# An antibody Fv against an ACT domain-containing protein

The surface this antibody covers is mostly helical and rich in arginine, with a few hydrophobic side chains among the polar ones and a short stretch of loop alongside. It belongs to an ACT domain-containing protein from Gudongella, and the sequence shown may be just one domain of that protein.

Target sequence: MTKTLHAMVKNGPESLMRITGLMKRRGCEVKSLRLELDEDSSMSTLVITLGANDDEMDNIIMQMRRFQDVFQLIEKYN

Starting Fv: VH: EVQLVESGGGLVQPGGSLRLSCATSGYTFGDYYIHWMRQAPGKGLEWVAGIDPEGGYTSHNQRFMDRFTISVDKSTSTAYMQMNSLRAEDTAVYYCARDSLPLTGPGTAAFDVWGQGTLVTVSS VL: DIQMTQSPSSLSASVGDRVTITCRASQDISKYLNWYQQKPGKAPKLLIYYASKLESGVPSRFSGSGSGTDYTLTISSLQPEDFATYYCQQAYIGPFTFGQGTKVEIK

Modelled complex:
């Protein structure tokens, strides 16, 4: 199954490396990923689509909530 | 048996520094966050910081304004907390604890194993 | 930050009494709520995780319930070894926060 997460991240490339590293450690399939810097330069928009079941998604979200440079984490439904 | 043992507490003057250690055993060190909590005498519990020991990510309670930093030594399965610019109000027992939410599998988050604590006294 | 408010701050009870401690979060924490027991001079001990799940080795007289912002720890029949301070803690989002504690004393 496929789920999409949206977040605002402060240290774009560094946050991305940490998040994708987490996905790799958990064996999660990354379907698509977009990181787009805001003109403000202090924040980036992250959109990531994962192949994960509900339990795996809940655990990934719990882990991402621990990142202090990740904000406004929400799950989008198709 | 999962064990965490704190050490490095003691008496220190205001403005001083101390490094606390949290030696772990009985589980795979890299699979779980390690956290530090503190408890001032007669007071409640307060979360200080946490670390992903494999990935190196650290999170901190902002009320301490970067005075406390945490690190790990994977080769000895030990976490550390460096405390700088200590103040009298930092006098507390400091605990390390394991977070039960694994970095690699399903779980739920709780501090399931604690050390016995190490006392830090900051005396004016 | 999510503030956790425990009630009462202290209570006195007799052996055999039913004891109820409440914990309110300043926002919905989706059952990511843990309870700890702490005796003087000792480290905290996990009792209940995910609002209602009993940690291994914890007596069945302890139970937890709640959802959203309101959570409860219940001791169905208080025993002499249950005199301690109890803390709730949210595990929903960092910084992780504890209630101020509830001291349970023998009458």
């Amino acid at each position: 199954m496929t789920k999409t997460l949206h977040a605002m991240v402060k240290n774009g490339p560094e946050s991305l490396m940490r998040i994708t590293g987490l996905m790799k450690r958990r064996g999660c399939e990354v379907k698509s990923l977009r990181l787009e810097l805001d003109e403000d330069s202090s924040m980036s928009t992250l959109v990531i689509t994962l192949g994960a079941n509900d339990d795996e998604m809940d655990n990934i979200i719990m882990q991402m909530r621990r990142f202090q440079d990740v904000f406004q984490l929400i799950e989008k439904y198709n | 048996e999962v064990q965490l043992v704190e050490s490095g507490g003691g008496l220190v003057q205001p403005g001083g520094s101390l490094r606390l250690s949290c030696a772990t055993s009985g589980y795979t060190f890299g699979d779980y966050y390690i956290h530090w909590m503190r408890q001032a005498p007669g007071k409640g519990l307060e979360w200080v910081a946490g670390i992903d020991p494999e990935g190196g990510y650290t999170s901190h309670n902002q009320r301490f304004m970067d005075r406390f930093t945490i690190s790990v030594d994977k080769s000895t399965s030990t976490a550390y907390m460096q405390m700088n610019s200590l103040r009298a109000e930092d006098t507390a027992v400091y605990y390390c604890a394991r977070d039960s939410l694994p970095l690699t599998g399903p779980g739920t988050a709780a501090f399931d194993v604690w050390g016995q604590g190490t006392l830090v006294t900051v005396s004016s | 930050d999510i503030q956790m408010t425990q009630s009462p701050s202290s209570l006195s009870a007799s052996v055999g009494d039913r004891v109820t401690i409440t914990c309110r979060a300043s926002q919905d924490i989706s059952k990511y709520l843990n309870w700890y027991q702490q005796k003087p001079g000792k480290a905290p001990k996990l009792l209940i995780y995910y609002a209602s799940k009993l940690e291994s080795g914890v007596p069945s007289r302890f139970s937890g319930s709640g959802s959203g912002t309101d959570y409860t720890l219940t001791i169905s029949s208080l025993q002499p070894e249950d005199f301690a301070t109890y803390y709730c803690q949210q595990a929903y989002i960092g910084p992780f926060t504890f209630g101020q504690g509830t001291k349970v004393e023998i009458k």

All structures and binding effects described here come from computation and would have to be checked by experiment. HC and LC mark the antibody's heavy and light chains, each numbered sequentially rather than by an antibody scheme. Every variant is compared with the parent sequence, meaning the best design up to that point.

## Heavy-chain loops H2 and H3

The first variant is HC L101T, in CDR-H3, where the leucine rests against target M62, Q63 and R66. Predicted binding is greatly reduced, and the model cannot place the antibody reliably. Threonine is shorter and more polar, so it probably cannot cover the methionine and the carbon stems of the neighbouring side chains.

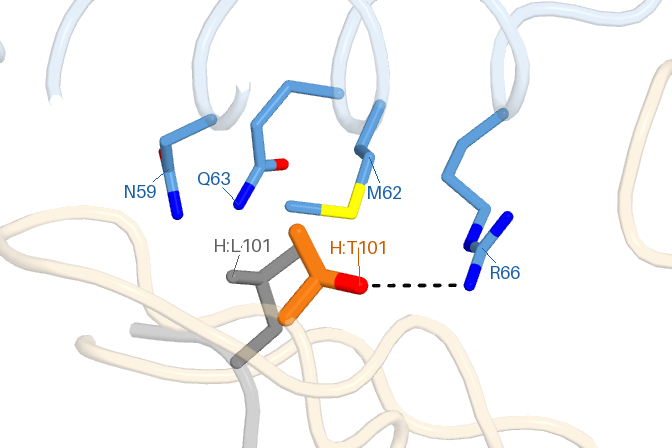
HC L101T, with the old side chain in gray, the new one in orange, and target N59, M62, Q63 and R66 in blue. Throughout, dashed lines are the polar contacts of just the one model drawn; only those that persist from model to model count as bonds in the text.

In CDR-H2, HC Y57S replaces a tyrosine that lies against target R18 and F67 and hydrogen-bonds to the backbone of target R66 and Q68. The mutation sharply reduces predicted binding. No dependable complex emerges, plausibly because serine has no ring and holds its hydroxyl too far from the target backbone.

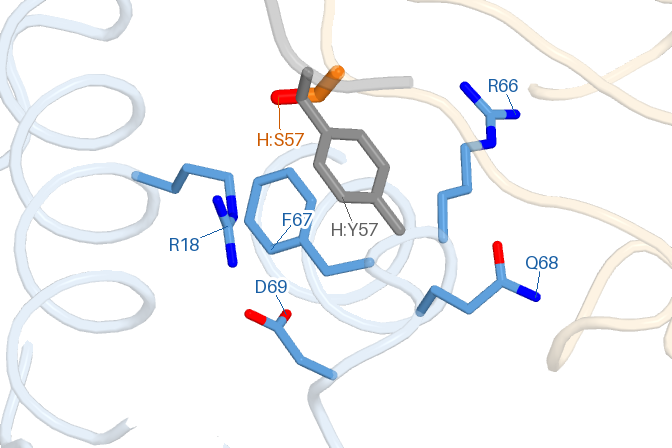
HC Y57S beside target R18, R66, F67 and Q68.

HC G107S adds a side chain to a CDR-H3 glycine whose backbone hydrogen-bonds to target N59. Predicted binding falls steeply, and the binding geometry becomes uncertain. Glycine allows close approaches and backbone angles that other residues resist, and the loop may need that freedom here.

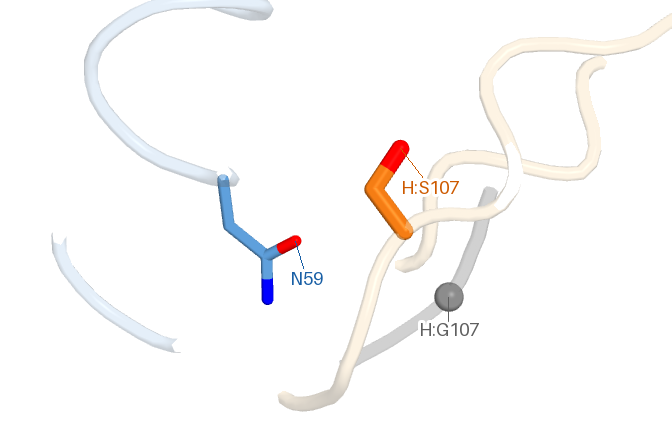
HC G107S with target N59.

HC L101Y puts an aromatic ring in place of the leucine that meets target M62, Q63 and R66. The result is a large reduction in predicted binding, with no reliable placement of the antibody. Taken with threonine, this suggests a site that suits neither a small polar residue nor a bulky ring.

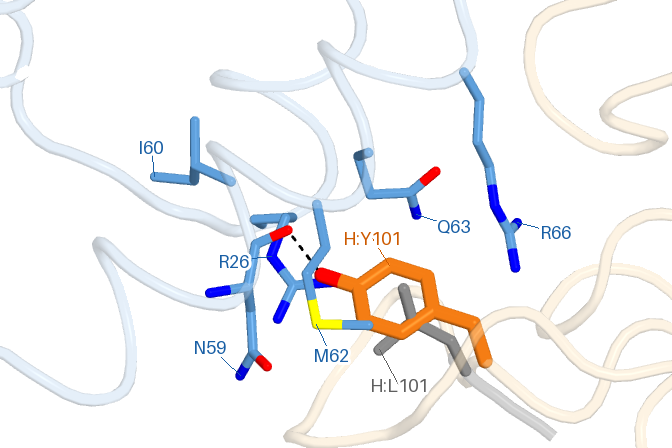
HC L101Y among target R26, N59, M62, Q63 and R66.

HC G105N alters another CDR-H3 glycine, this one hydrogen-bonded through its backbone to target R26. Predicted binding is strongly reduced, and the complex is too uncertain for contacts to be assigned. Asparagine can often replace glycine in turns, so the difficulty may be a lack of room.

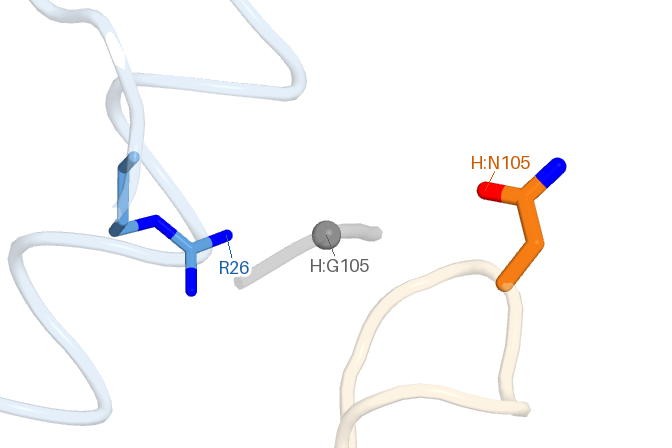
HC G105N laid onto the parent's pose, with target R26.

HC G105Y places a tyrosine at the same backbone contact with target R26. Here too predicted binding is greatly reduced, without a trustworthy structure. Since such different side chains fare alike, losing glycine is the likely common cause. The starting design remains the parent sequence.

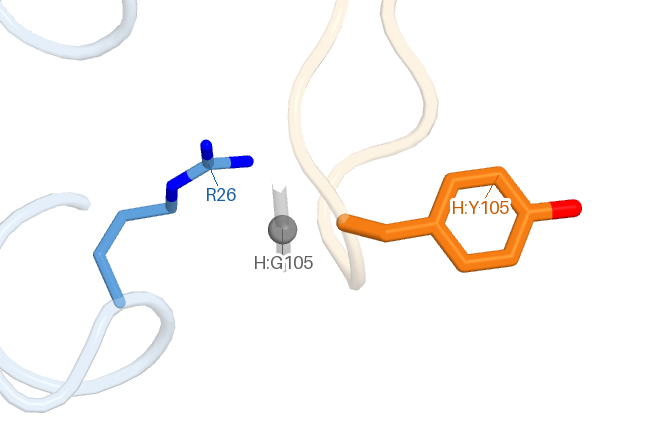
HC G105Y with target R26.

## The light chain around target R65

LC Y92K exchanges a CDR-L3 tyrosine that leans on target R65 for a lysine. Predicted binding is reduced. The lysine only grazes R65, probably because it brings a repelling charge and no flat face for stacking. The heavy chain also shifts: CDR-H3 gains contacts with target N59 and D55 but gives up some with R25 and R26, and HC Y57 loses its hydrogen bond to target R66.

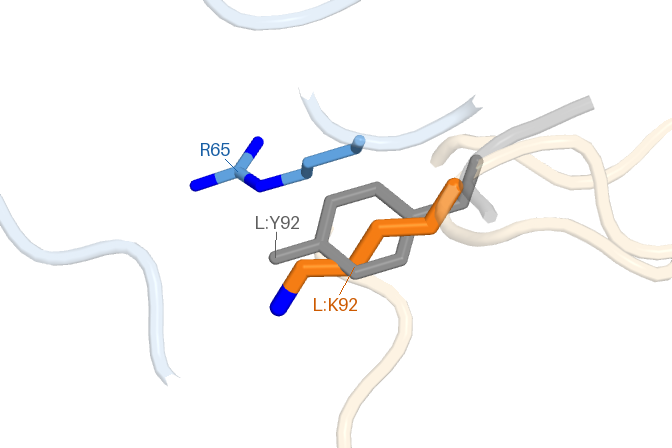
LC Y92K beside target R65.

LC Y92V substitutes a short, branched side chain for the same ring against target R65. Predicted binding drops far below that of the parent sequence, and no clear binding mode is found. Valine is uncharged but presumably too short to cover the arginine.

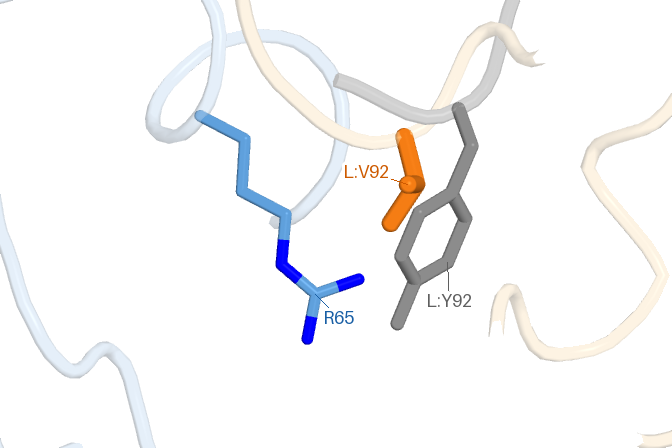
LC Y92V beside target R65.

LC F96Y adds a hydroxyl to a CDR-L3 phenylalanine in contact with target R66. Predicted binding is improved, and this variant becomes the parent sequence. The tyrosine only brushes target R65 and R66, while LC I93 loses its contact with R65, so the contacts do not explain the gain. A more polar ring may simply suit these charged surroundings.

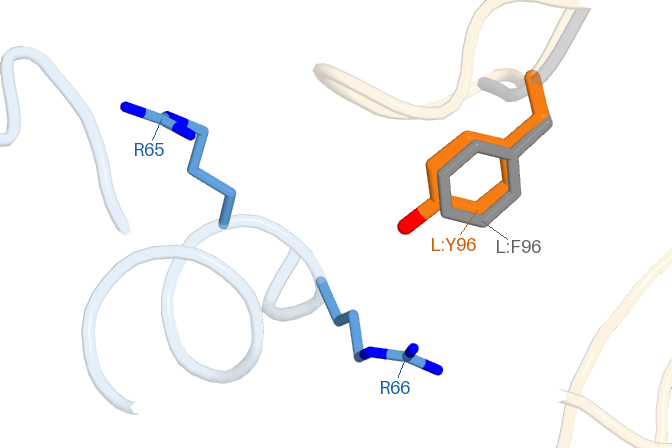
LC F96Y near target R65 and R66.

In CDR-L1, LC Y32R replaces the tyrosine that sits against target M62. This reduces predicted binding. The arginine forms a salt bridge with target D58, and LC Y92 gains a hydrogen bond to target R65, but the new positive charge also lies near R65. Repulsion and the loss of methionine packing seem to outweigh the added polar bonds.

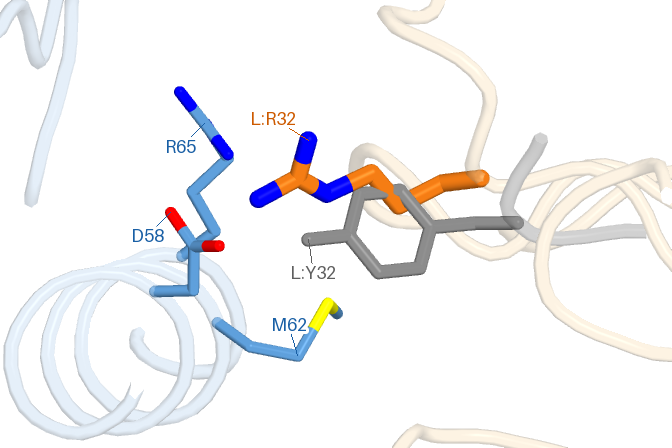
LC Y32R with target D58, M62 and R65.

## The heavy chain around target R25 and R66

HC L101I swaps the leucine touching target M62, Q63 and R66 for its isomer. Predicted binding is greatly reduced. Isoleucine keeps only the M62 contact. HC P102 loses its backbone hydrogen bond to target R26, and the bond to target N59 passes from HC G107 to HC G105. Because size and hydrophobicity are preserved, shape is the likely issue: branching next to the backbone appears to disturb the loop.

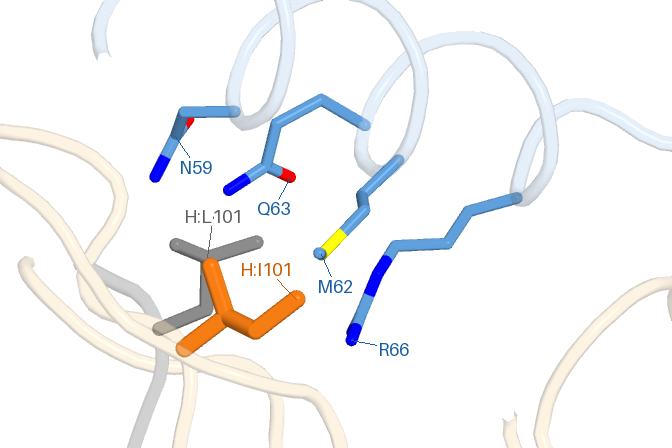
HC L101I with target N59, M62, Q63 and R66.

HC Y57I puts an aliphatic residue where tyrosine meets target R18 and F67 and bonds to the backbone of R66 and Q68. A large reduction in predicted binding follows. Isoleucine touches target R25 and F67, but its side chain cannot hydrogen-bond. HC S59 also parts from target Q68, and the CDR-H3 contacts rearrange, suggesting that hydrophobic bulk alone cannot hold this region in place.

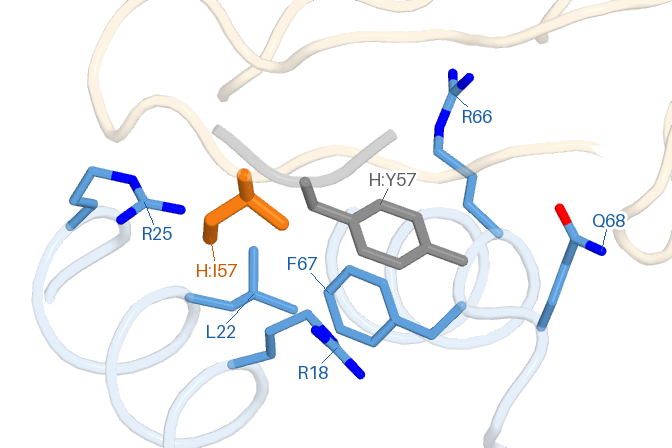
HC Y57I among target R18, R25, R66, F67 and Q68.

HC D52W replaces the CDR-H2 aspartate that forms a salt bridge with target R25. Predicted binding is severely reduced, and the antibody has no well-defined position. The mutation removes a complementary charge and adds a large ring, either of which could be responsible.

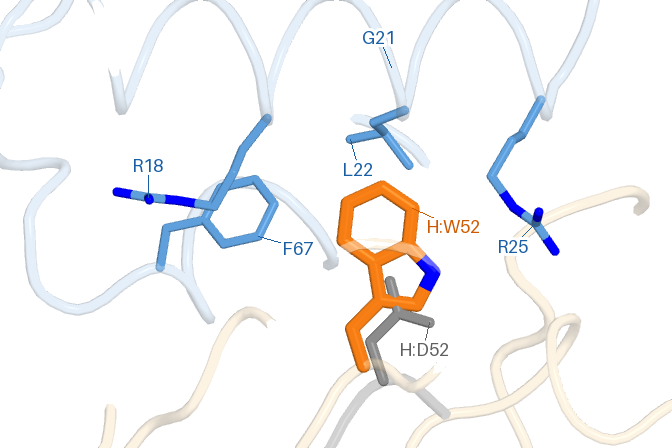
HC D52W near target R18, L22, R25 and F67.

HC Y57F removes only the hydroxyl from the tyrosine that contacts target R18, F67 and the backbone of R66 and Q68. Predicted binding is again greatly reduced. The ring lies against target R18, R66 and F67, but the hydrogen bonds are gone. Together with serine and isoleucine, this implies that the site needs a hydroxyl held at the full reach of a ring.

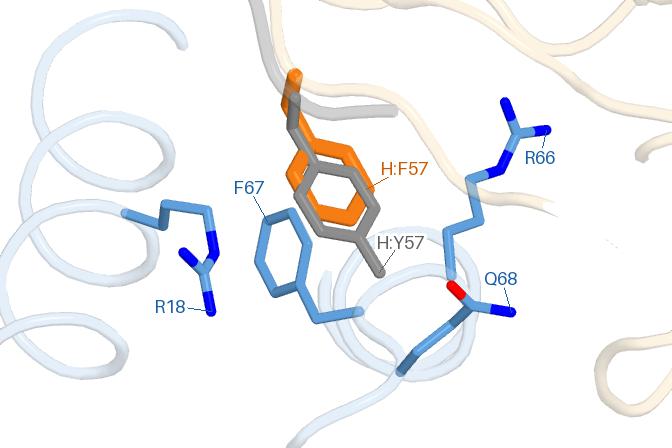
HC Y57F with target R18, R66, F67 and Q68.

## Loops L3 and H3

LC Y92R sets an arginine in place of the tyrosine lying against target R65. Predicted binding is essentially unchanged, and the parent sequence keeps its tyrosine. The arginines stay in contact despite their matching charges. Flat guanidinium groups can stack, which may explain why arginine can stand in for the ring when lysine and valine cannot.

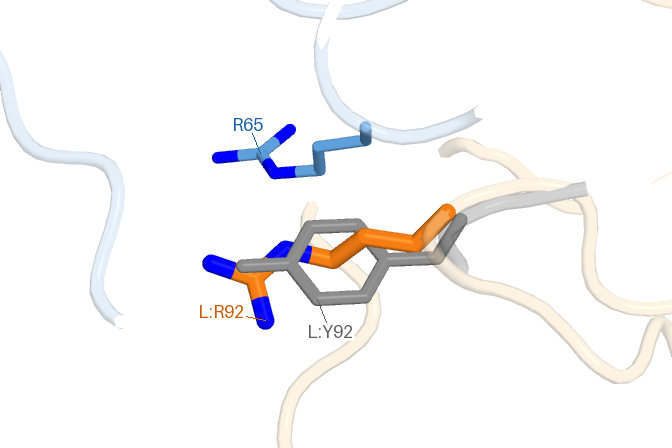
LC Y92R beside target R65.

LC A91M lengthens a CDR-L3 residue that has no consistent contact with the target. Predicted binding improves, and the mutation joins LC F96Y in the parent sequence. Methionine makes no lasting target contact either, so direct interactions do not account for the result. It might fill space within the antibody and support the binding loops.

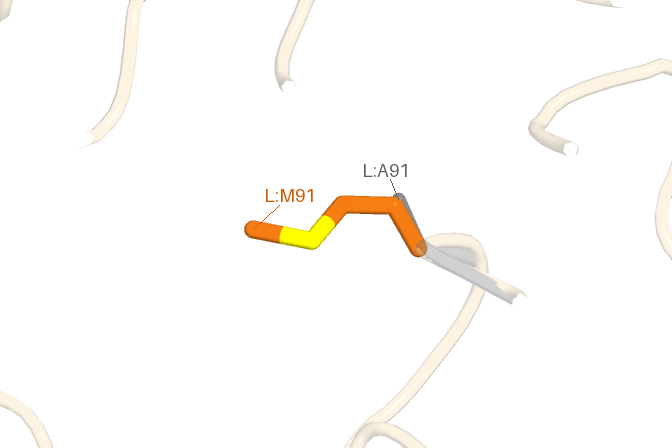
LC A91M, with no target residue close enough to be drawn.

HC P102V replaces a CDR-H3 proline whose backbone hydrogen-bonds to target R26 and Q63. The variant shows much reduced predicted binding. Valine's backbone keeps the bond to R26 but trades Q63 for N59. HC G105 takes over from HC G107 at target N59, and HC G30 loses a backbone bond to target R25. Proline's rigid ring probably helps set the loop's shape.

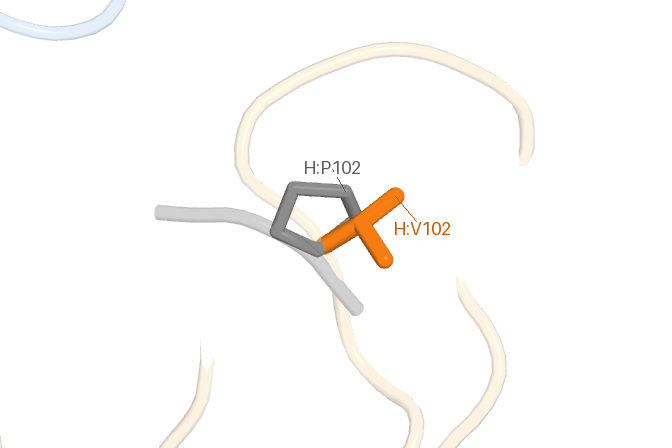
A close-up of HC P102V, with no target residue drawn.

LC Y96H puts a smaller ring in place of the tyrosine, which now makes only glancing contact with target R66. Predicted binding stays about the same, so tyrosine is retained. Histidine has no persistent target contact. Its similar performance fits the idea that a polar ring suits this position without needing to press against the target.

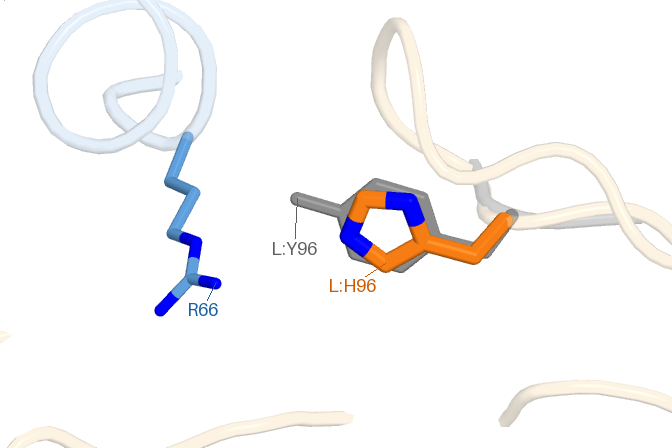
LC Y96H near target R66.

## The interface as a whole

The best design carries LC A91M + F96Y. Its predicted binding is greatly improved over the starting design, and its interface is modelled with confidence.

Final Fv: VH: EVQLVESGGGLVQPGGSLRLSCATSGYTFGDYYIHWMRQAPGKGLEWVAGIDPEGGYTSHNQRFMDRFTISVDKSTSTAYMQMNSLRAEDTAVYYCARDSLPLTGPGTAAFDVWGQGTLVTVSS VL: DIQMTQSPSSLSASVGDRVTITCRASQDISKYLNWYQQKPGKAPKLLIYYASKLESGVPSRFSGSGSGTDYTLTISSLQPEDFATYYCQQMYIGPYTFGQGTKVEIK

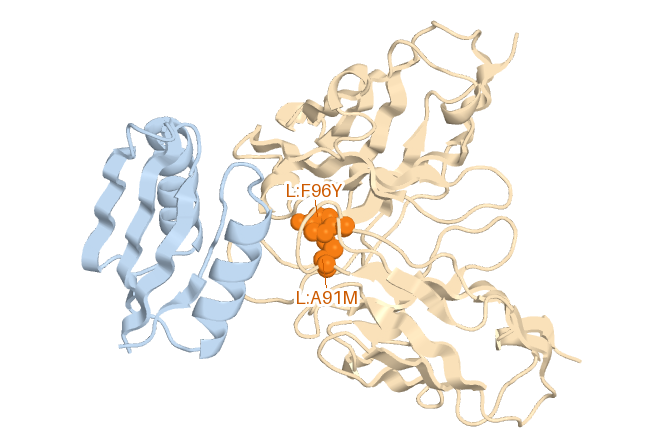
The final complex, with the target in pale blue, the antibody in pale orange, and the side chains of LC A91M + F96Y as orange spheres.

The predictions favor an interface carried by closely fitted heavy-chain loops. HC 101 calls for leucine, which in the final model lies against target N59, M62, Q63 and R66. HC 57 calls for tyrosine, with its ring against target R18 and F67 and its hydroxyl within reach of the target backbone. Proline at HC 102 and glycine at HC 105 and 107 appear to shape CDR-H3 for backbone hydrogen bonds to target R26, N59 and Q63. HC D52 and D99 supply negative charge opposite target R25 and R66, although no variant tests D99.

On the light chain, the predictions favor tyrosine at LC 32 against target M62 and a long, flat-ended side chain at LC 92 against target R65. The gains come from positions with little or no direct contact in the final complex: methionine at LC 91 and a polar ring at LC 96. The changes to avoid are adding side chains to the contacting CDR-H3 glycines, replacing HC P102, putting bulk in place of HC D52, trading the packing of LC Y32 for a positive charge, and making even conservative substitutions at HC L101 or HC Y57.